Interviewer: The target is a helix-turn-helix transcriptional regulator, with this sequence: MKNPIPERLKQARKKAKLSQKSLGESIGMDASSASPRMNQYEKGKHAPDVQTLKLIADELGVPLNYFFCEDESSAELACMIYEMTESERRNLLQH

The binder is a nanobody, and it starts as: QVQLVETGGGLVQAGGSLRLSCVASGGTLSDYNMGWFRQAPGKERDFVAGISKSGSITYYQDSVKGRFTISRDNAKNTVYLQMNSLKPEDTAVYYCKATRLLFALWENSPRVWGRGTLVTVSS

Computed backbone of the complex, before any changes:
Amino acid sequence: MKNPIPERLKQARKKAKLSQKSLGESIGMDASSASPRMNQYEKGKHAPDVQTLKLIADELGVPLNYFFCEDESSAELACMIYEMTESERRNLLQH
Amino acid sequence: QVQLVETGGGLVQAGGSLRLSCVASGGTLSDYNMGWFRQAPGKERDFVAGISKSGSITYYQDSVKGRFTISRDNAKNTVYLQMNSLKPEDTAVYYCKATRLLFALWENSPRVWGRGTLVTVSS
Repeated sequence: MKNPIPERLKQARKKAKLSQKSLGESIGMDASSASPRMNQYEKGKHAPDVQTLKLIADELGVPLNYFFCEDESSAELACMIYEMTESERRNLLQH
Repeated sequence: QVQLVETGGGLVQAGGSLRLSCVASGGTLSDYNMGWFRQAPGKERDFVAGISKSGSITYYQDSVKGRFTISRDNAKNTVYLQMNSLKPEDTAVYYCKATRLLFALWENSPRVWGRGTLVTVSS
């Protein structure tokens, strides 16, 4: 069973057109460590803790659960739901 | 539901400058990434510029890089587009857009937009 976090991070970062360095710096990493730390996350060599994933999710504008979606359709649905207004989500739940 | 109103359009000579404003009501802009699109007659809306909700990340279409600057003032619930060195090909209706997904800023997706503000650049 494959850990989805490395690939989801890479996909979201690339879709946001950010380098590993830029993303790491935007969430508060030192300039000297931003690129290697982000690279270790994307290679699966080091797992980010939940607080670090939350910072990444907030900066990339993706929902936190996106990082745990094992298949592409679940990841896409998570993003679609996230973009909805509260009214839209409530309407979906009632039907 | 956040509502967006664009202002600051008008007629300007080529080489001139304009500043567009997008004011939000019914919500807080600090929760949103913000973008500007433009639509020339007979064309689809095209991405112009975007800014992340934190303001730390900005994006520009290549044709406006160095001439346009996007900024935000969350205390005023407003995003701005400073347009310098305007060209006739910049003539369009300019729309602002709010997204929660950062990468949705440059996608031409169906979301609620403002009415737009017309920018006409004369030669």

How does it sit?

Designer: Mostly on CDR2 and CDR3, though every structure and outcome here is computed rather than measured. Numbering is sequential along each chain, not an antibody scheme.

In CDR2, Lys53 rests on target Asp58, Ser56 hydrogen-bonds to Glu59, Ile57 lies against Leu18 and Glu59, and Tyr59 bonds to Ala16's backbone. In CDR3, Arg100 and Leu101 meet target Tyr82 and Glu83, with Leu101 also reaching Val62 and Cys79. Leu102 touches target Leu60, Phe103 touches Lys15, Trp106 covers Lys15 through Lys17, and Arg111 forms a salt bridge with Glu88.

Interviewer: What happens with N33H in CDR1 and E107D in CDR3?

Designer: Predicted affinity falls sharply. His33 reaches target Gly61, where asparagine has no steady contact, and neither acid at 107 engages the target. Binder Arg111 loses its salt bridge to Glu88, which may contribute, although new contacts form elsewhere.

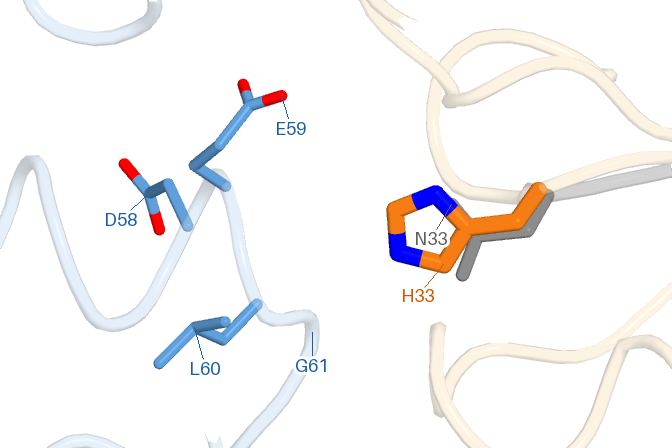
N33H near target Glu59, Leu60 and Gly61, with the old side chain gray, the new one orange and target residues blue. The close-ups each come from a single predicted structure, whose polar contacts are dashed; the description keeps to bonds found in a majority of the models.

Interviewer: And S56D with R100Y?

Designer: That candidate ranks far worse. Asp56 gives up serine's hydrogen bond to target Glu59, and Tyr100 still lies against Tyr82 but no longer bonds to its backbone. Adding an acid and removing a base plausibly suits this acidic surface poorly.

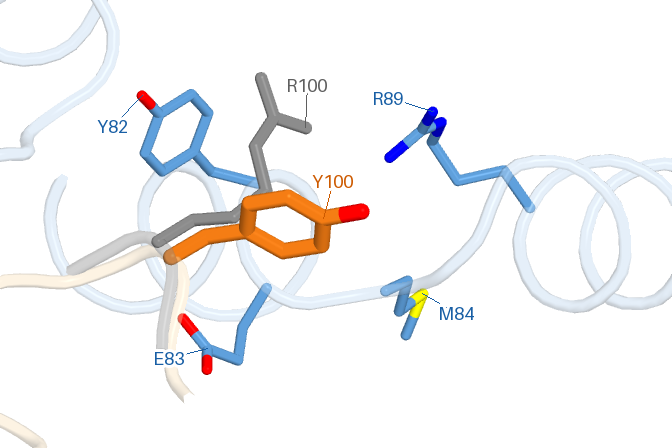
R100Y beside target Tyr82, Glu83 and Arg89.

Interviewer: What about S52T, F103W and A104Y?

Designer: Together they are predicted to improve binding, and they become the current lead. Where Phe103 touches only target Lys15, the larger tryptophan also reaches Ala12, Val62 and Cys79. Tyr104 settles against Glu83, which alanine does not engage, while Thr52, like serine, only grazes Glu59. Binder Glu107 also gains a salt bridge to Lys15. The added aromatic surface is the likeliest reason.

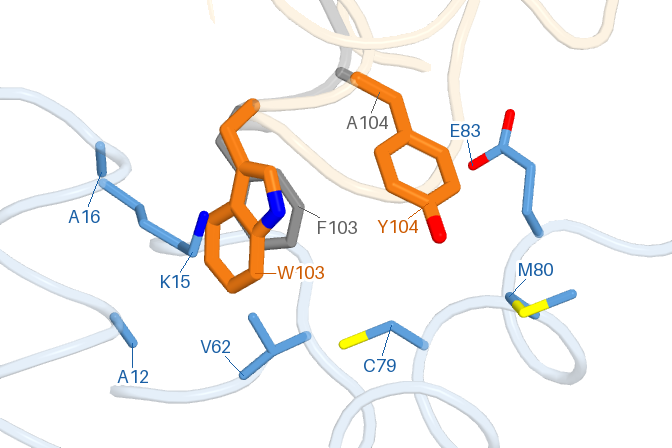
F103W and A104Y with target Ala12, Lys15, Val62, Cys79 and Glu83.

Interviewer: How do R100N and L102H fare?

Designer: They bring a large predicted loss. Asn100 keeps arginine's contacts, and His102 goes beyond leucine's, adding hydrogen bonds to the backbones of target Glu59 and Leu60. The contacts hardly explain this, though burying polar histidine in leucine's place could be costly.

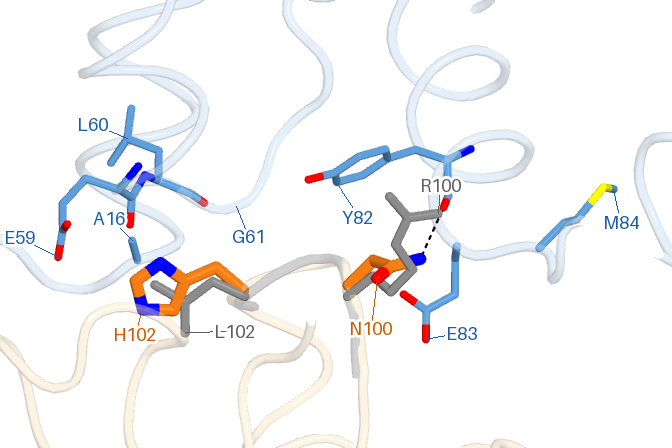
R100N and L102H with target Glu59, Leu60, Tyr82 and Glu83.

Interviewer: Take K53R, Y104A and W106I.

Designer: The candidate ranks worse. Arg53 and Ala104 only skim target Asp58 and Glu83, which their predecessors press against. Ile106 still covers Ala16 and Lys17, but lacks tryptophan's hydrogen bond to the Lys15 backbone. The loosening is spread around, so no single change takes the blame.

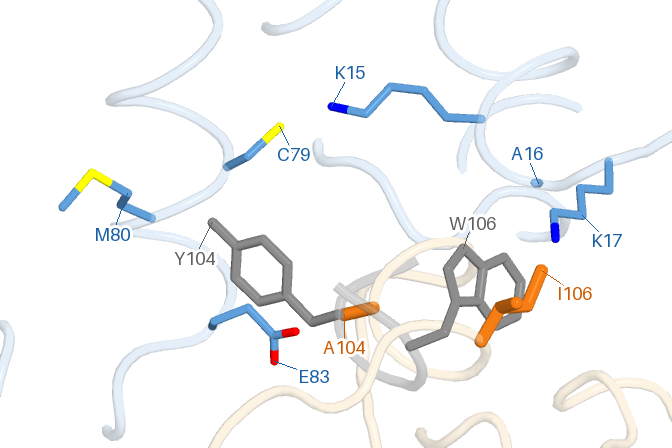
W106I and Y104A with target Lys15, Ala16, Lys17 and Glu83.

Interviewer: What do L101I and Y104P do?

Designer: They are predicted to impair binding severely. Ile101 keeps its contact with target Cys79 and Tyr82, but Pro104 scarcely reaches Glu83. The backbone hydrogen bonds from binder residues 100, 101 and 102 disappear, suggesting that proline's rigid ring may distort the loop.

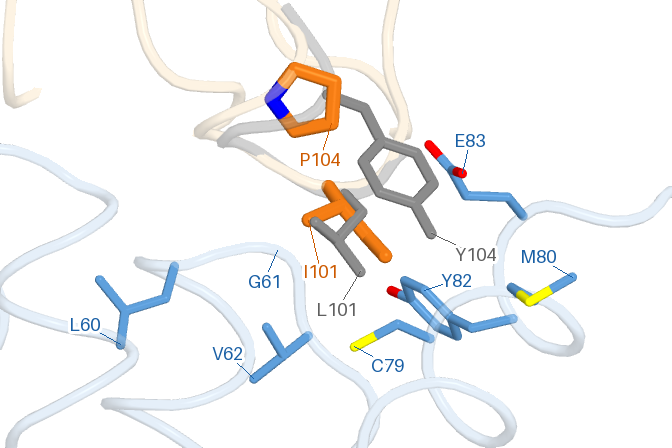
L101I and Y104P with target Cys79, Tyr82 and Glu83.

Interviewer: And Y59E with L101Y?

Designer: Predicted affinity drops steeply, and no reliable pose emerges. In the current lead, Tyr59 bonds to the backbone of target Ala16, which a charged glutamate could not do, and Leu101 fits against Cys79 and Tyr82, where tyrosine may be too bulky.

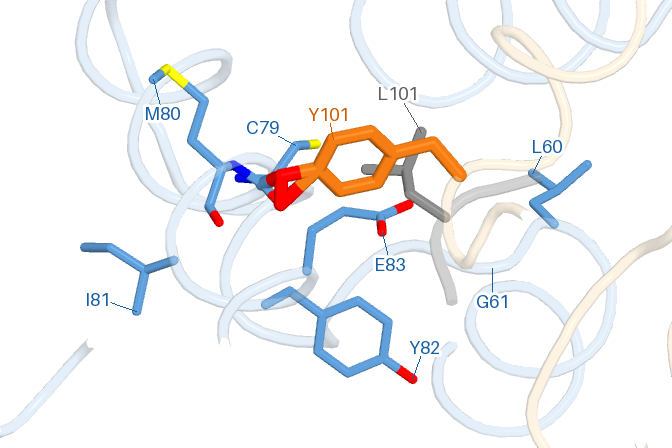
L101Y near target Cys79, Tyr82 and Glu83.

Interviewer: What comes of T52H, T99K and E107Q?

Designer: A large predicted loss, with the binder's placement uncertain. Thr52 and Thr99 merely brush target Glu59 and Glu83, so larger residues might crowd those spots. Neutral glutamine also cannot keep Glu107's salt bridge to target Lys15.

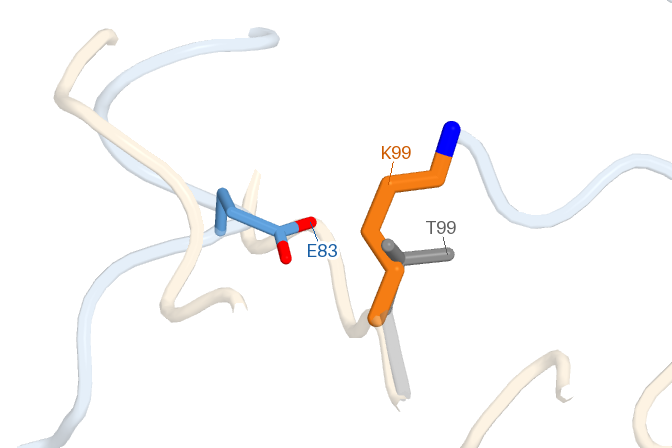
T99K laid onto the earlier design's pose, beside target Glu83.

Interviewer: Suppose the changes are T99S, R100G and W106A.

Designer: That ranks far worse, without a trustworthy pose. Serine only trims a marginal contact, but the others remove Arg100's side chain from target Tyr82 and Glu83, and Trp106's from Ala16 and Lys17. Presumably too little contact surface remains.

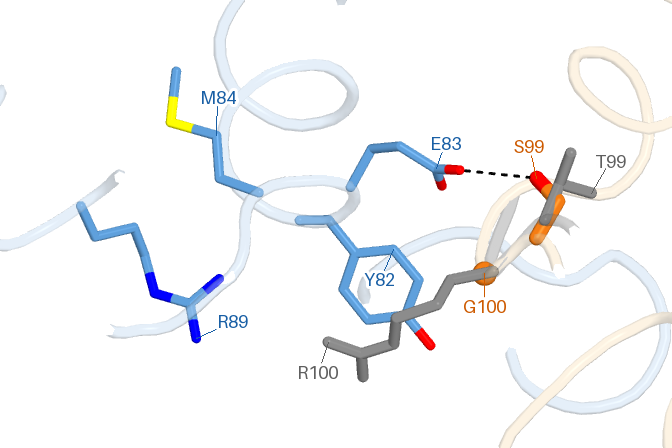
R100G and T99S with target Tyr82, Glu83 and Arg89.

Interviewer: How about N33L and R100L?

Designer: Predicted affinity falls a long way, and the binder finds no dependable position. Asn33 just grazes target Gly61, whereas Arg100 lies on Tyr82 and Glu83. Leucine would remove the positive charge near target Arg89, but also beside Glu83, where it may be useful.

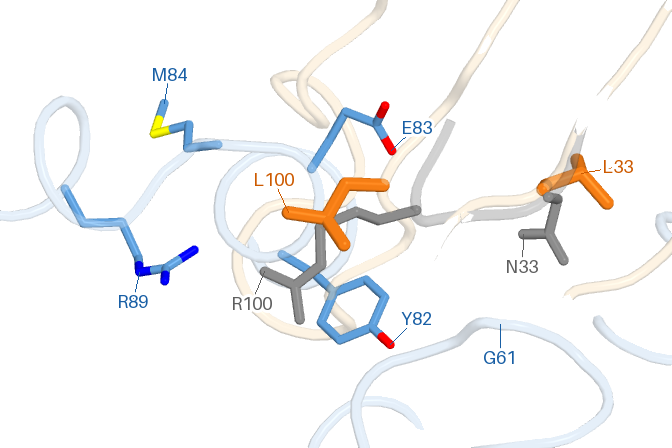
R100L and N33L laid onto the earlier design's pose, with target Gly61, Tyr82, Glu83 and Arg89.

Interviewer: What about I57T, L101Y and Y104L?

Designer: They are predicted to impair binding greatly. Thr57 gains a hydrogen bond to target Glu59 but leaves Ser26, and Leu104 still touches Glu83. Tyr101 shifts from target Tyr82 toward Val62, while binder Trp103 loses Cys79, perhaps displaced by the new ring.

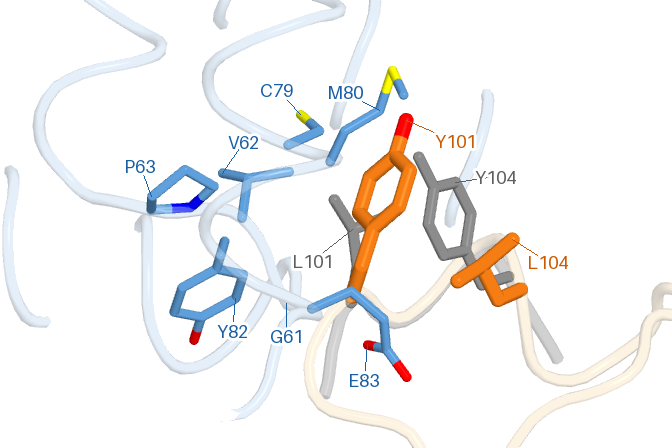
L101Y and Y104L with target Val62, Cys79, Tyr82 and Glu83.

Interviewer: And K53R, I57L and R100K?

Designer: Predicted affinity is about level, so the current lead stays. Arg53 trades target Asp58 for a hydrogen bond to Tyr82, and Leu57 keeps only Leu18. Lys100 reproduces arginine's contacts with Tyr82 and Glu83, consistent with a long, basic side chain suiting that spot.

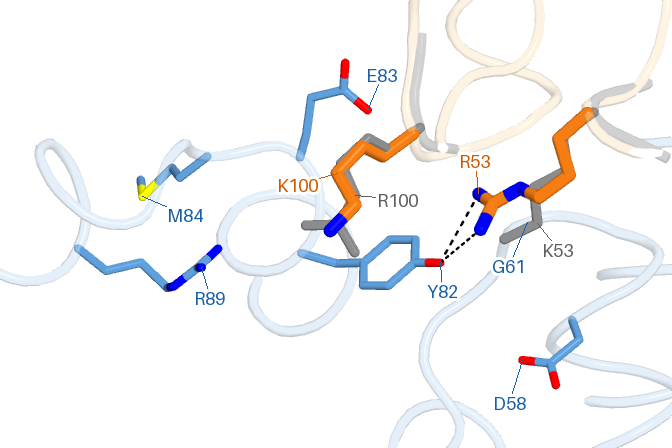
R100K and K53R with target Asp58, Tyr82, Glu83 and Arg89.

Interviewer: Where do S56K and L101V land?

Designer: They give a predicted gain and are carried forward. Lys56 leaves target Glu59 to lie against Ser26 and bond to its backbone. Val101 lets go of Tyr82 but keeps Cys79 and the backbone bond to Glu83. Binder Arg100 gains a hydrogen bond to Tyr82, and Leu102's backbone bond moves from Gly61 to Leu60. The smaller valine may let the loop settle, though lysine could equally be responsible.

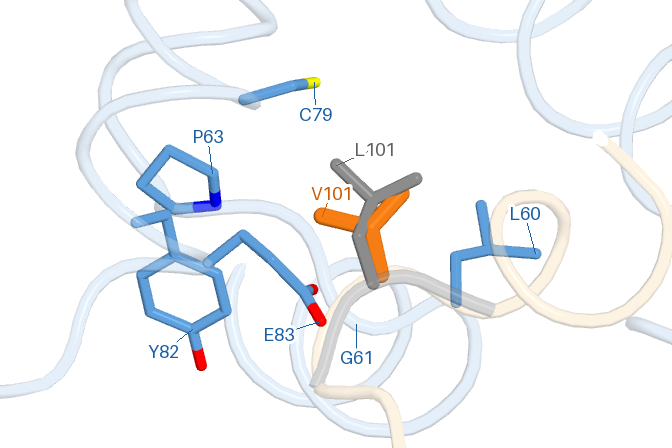
L101V with target Leu60, Cys79, Tyr82 and Glu83.

Interviewer: What follows from T28A, T99A and W106L?

Designer: Predicted affinity rises, making this the current lead. Residue 28 stays clear of the target, and residue 99 still only brushes Glu83. Leu106 covers target Ala16 and Lys17 without tryptophan's bond to Lys15. Binder Tyr104 gains a hydrogen bond to the Met80 backbone, yet Arg100's bonds to Tyr82 and Glu107's salt bridge go. The contacts leave the gain largely unexplained.

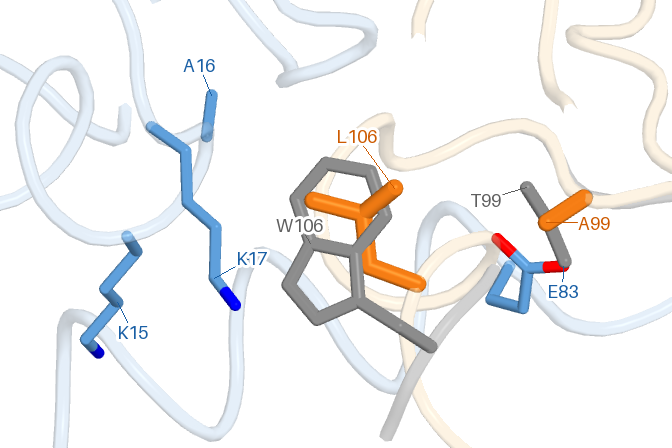
W106L and T99A with target Lys15, Ala16, Lys17 and Glu83.

Interviewer: Consider K53R with L106Y.

Designer: It ranks much worse. Arg53 loses lysine's hydrogen bond to the backbone of target Asp58, while Tyr106 touches Ala16 and Lys17 just as leucine does. The lost bond may matter, but K53R also appears in the candidate that holds level, so the cause is unclear.

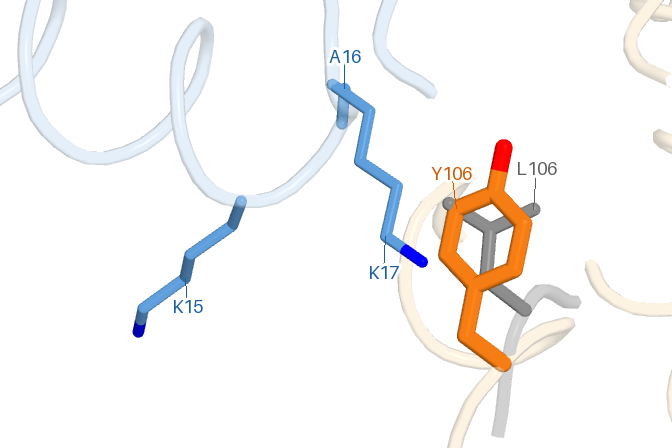
L106Y beside target Lys15, Ala16 and Lys17.

Interviewer: What about S54T, A99R and Y104D?

Designer: The predicted loss is large. Thr54 keeps serine's hydrogen bond to target Glu59, and Arg99 gains a salt bridge to Glu83. But Asp104 abandons tyrosine's contacts with Cys79 and Met80 and puts a negative charge beside Glu83, which probably outweighs the new bridge.

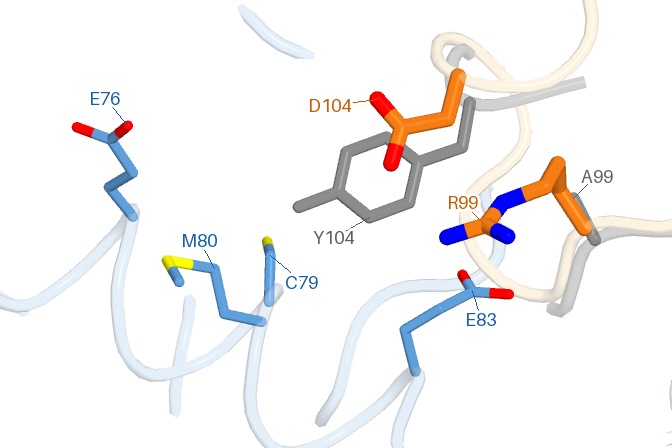
Y104D and A99R with target Cys79, Met80 and Glu83.

Interviewer: And Y104K with L106W?

Designer: Predicted affinity falls. Trp106 covers the same target residues as leucine, Ala16 and Lys17. Lys104 hardly reaches Glu83 and loses Cys79 and Met80, so an opposite charge seems a poor substitute for the ring.

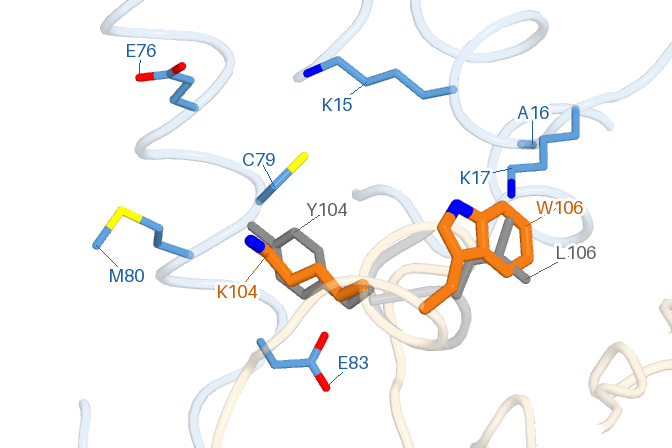
L106W and Y104K with target Ala16, Lys17, Cys79, Met80 and Glu83.

Interviewer: How do K53R, V101A and Y104L compare?

Designer: They rank far worse. Arg53 again loses the bond to target Asp58. Ala101 gains a backbone bond with Gly61, but neither it nor Leu104 reaches Cys79. Uncovering that nonpolar patch is a plausible cost, as is losing binder Arg111's salt bridge to Glu88.

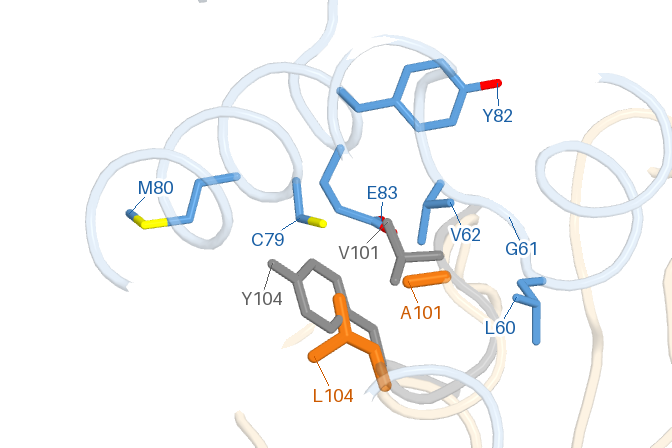
V101A and Y104L with target Gly61, Cys79, Met80 and Glu83.

Interviewer: What happens with K56S, A99T and Y104A?

Designer: Restoring those starting residues is predicted to impair binding. Ser56 returns from target Ser26 to Glu59, and Thr99 only brushes Glu83. Ala104 makes no lasting contact and binder Val101 slips off Cys79, again suggesting that the tyrosine helps seat the loop.

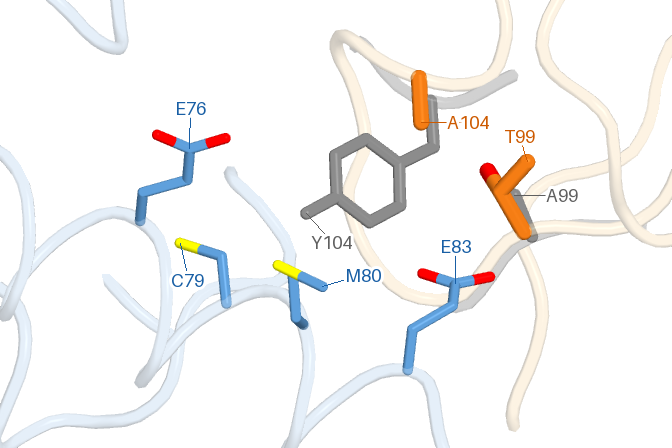
Y104A and A99T with target Cys79, Met80 and Glu83.

Interviewer: Which design comes out best overall?

Designer: The one carrying T28A, S52T, S56K, T99A, L101V, F103W, A104Y and W106L. It ranks far better than the start, with a confidently predicted interface.

Its sequence is: QVQLVETGGGLVQAGGSLRLSCVASGGALSDYNMGWFRQAPGKERDFVAGITKSGKITYYQDSVKGRFTISRDNAKNTVYLQMNSLKPEDTAVYYCKAARVLWYLLENSPRVWGRGTLVTVSS

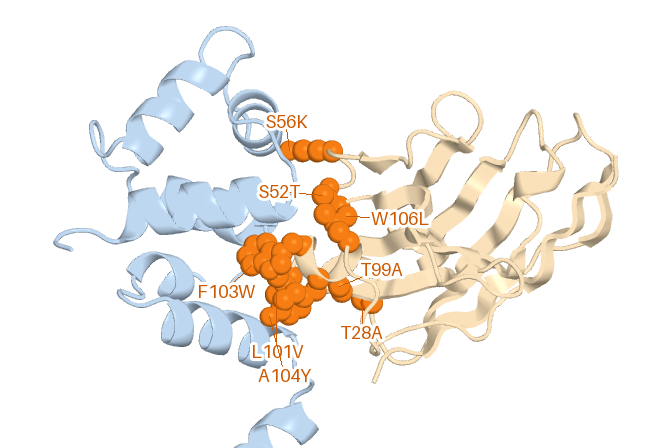
The whole final complex, with the target pale blue, the binder pale orange and side chains that differ from the start as orange spheres.

Interviewer: So what does this target want from a binder?

Designer: The changes come in groups, so individual preferences are inferences. The predictions favor an aromatic pair in CDR3: Trp103 against target Ala12, Lys15, Val62, Tyr66 and Cys79, and Tyr104 against Cys79, Met80 and Glu83. Around them, they favor compact nonpolar residues, with Val101 on target Cys79, Leu102 on Ala16 and Leu60, and Leu106 on Ala16 and Lys17. Position 100 suits arginine or lysine beside target Tyr82 and Glu83, position 99 suits something small, and Arg111 pairs with Glu88.

In CDR2, they favor Thr52 and Ser54 bonding to target Glu59, Lys53 and Lys56 reaching the backbones of Asp58 and Ser26, and Ile57 and Tyr59 covering Leu18.

They disfavor acids at binder positions 56, 59 and 104, tyrosine or alanine at 101, neutral residues at 100, and any tested replacement of Tyr104. An extra hydrogen bond or salt bridge does not by itself bring a predicted gain.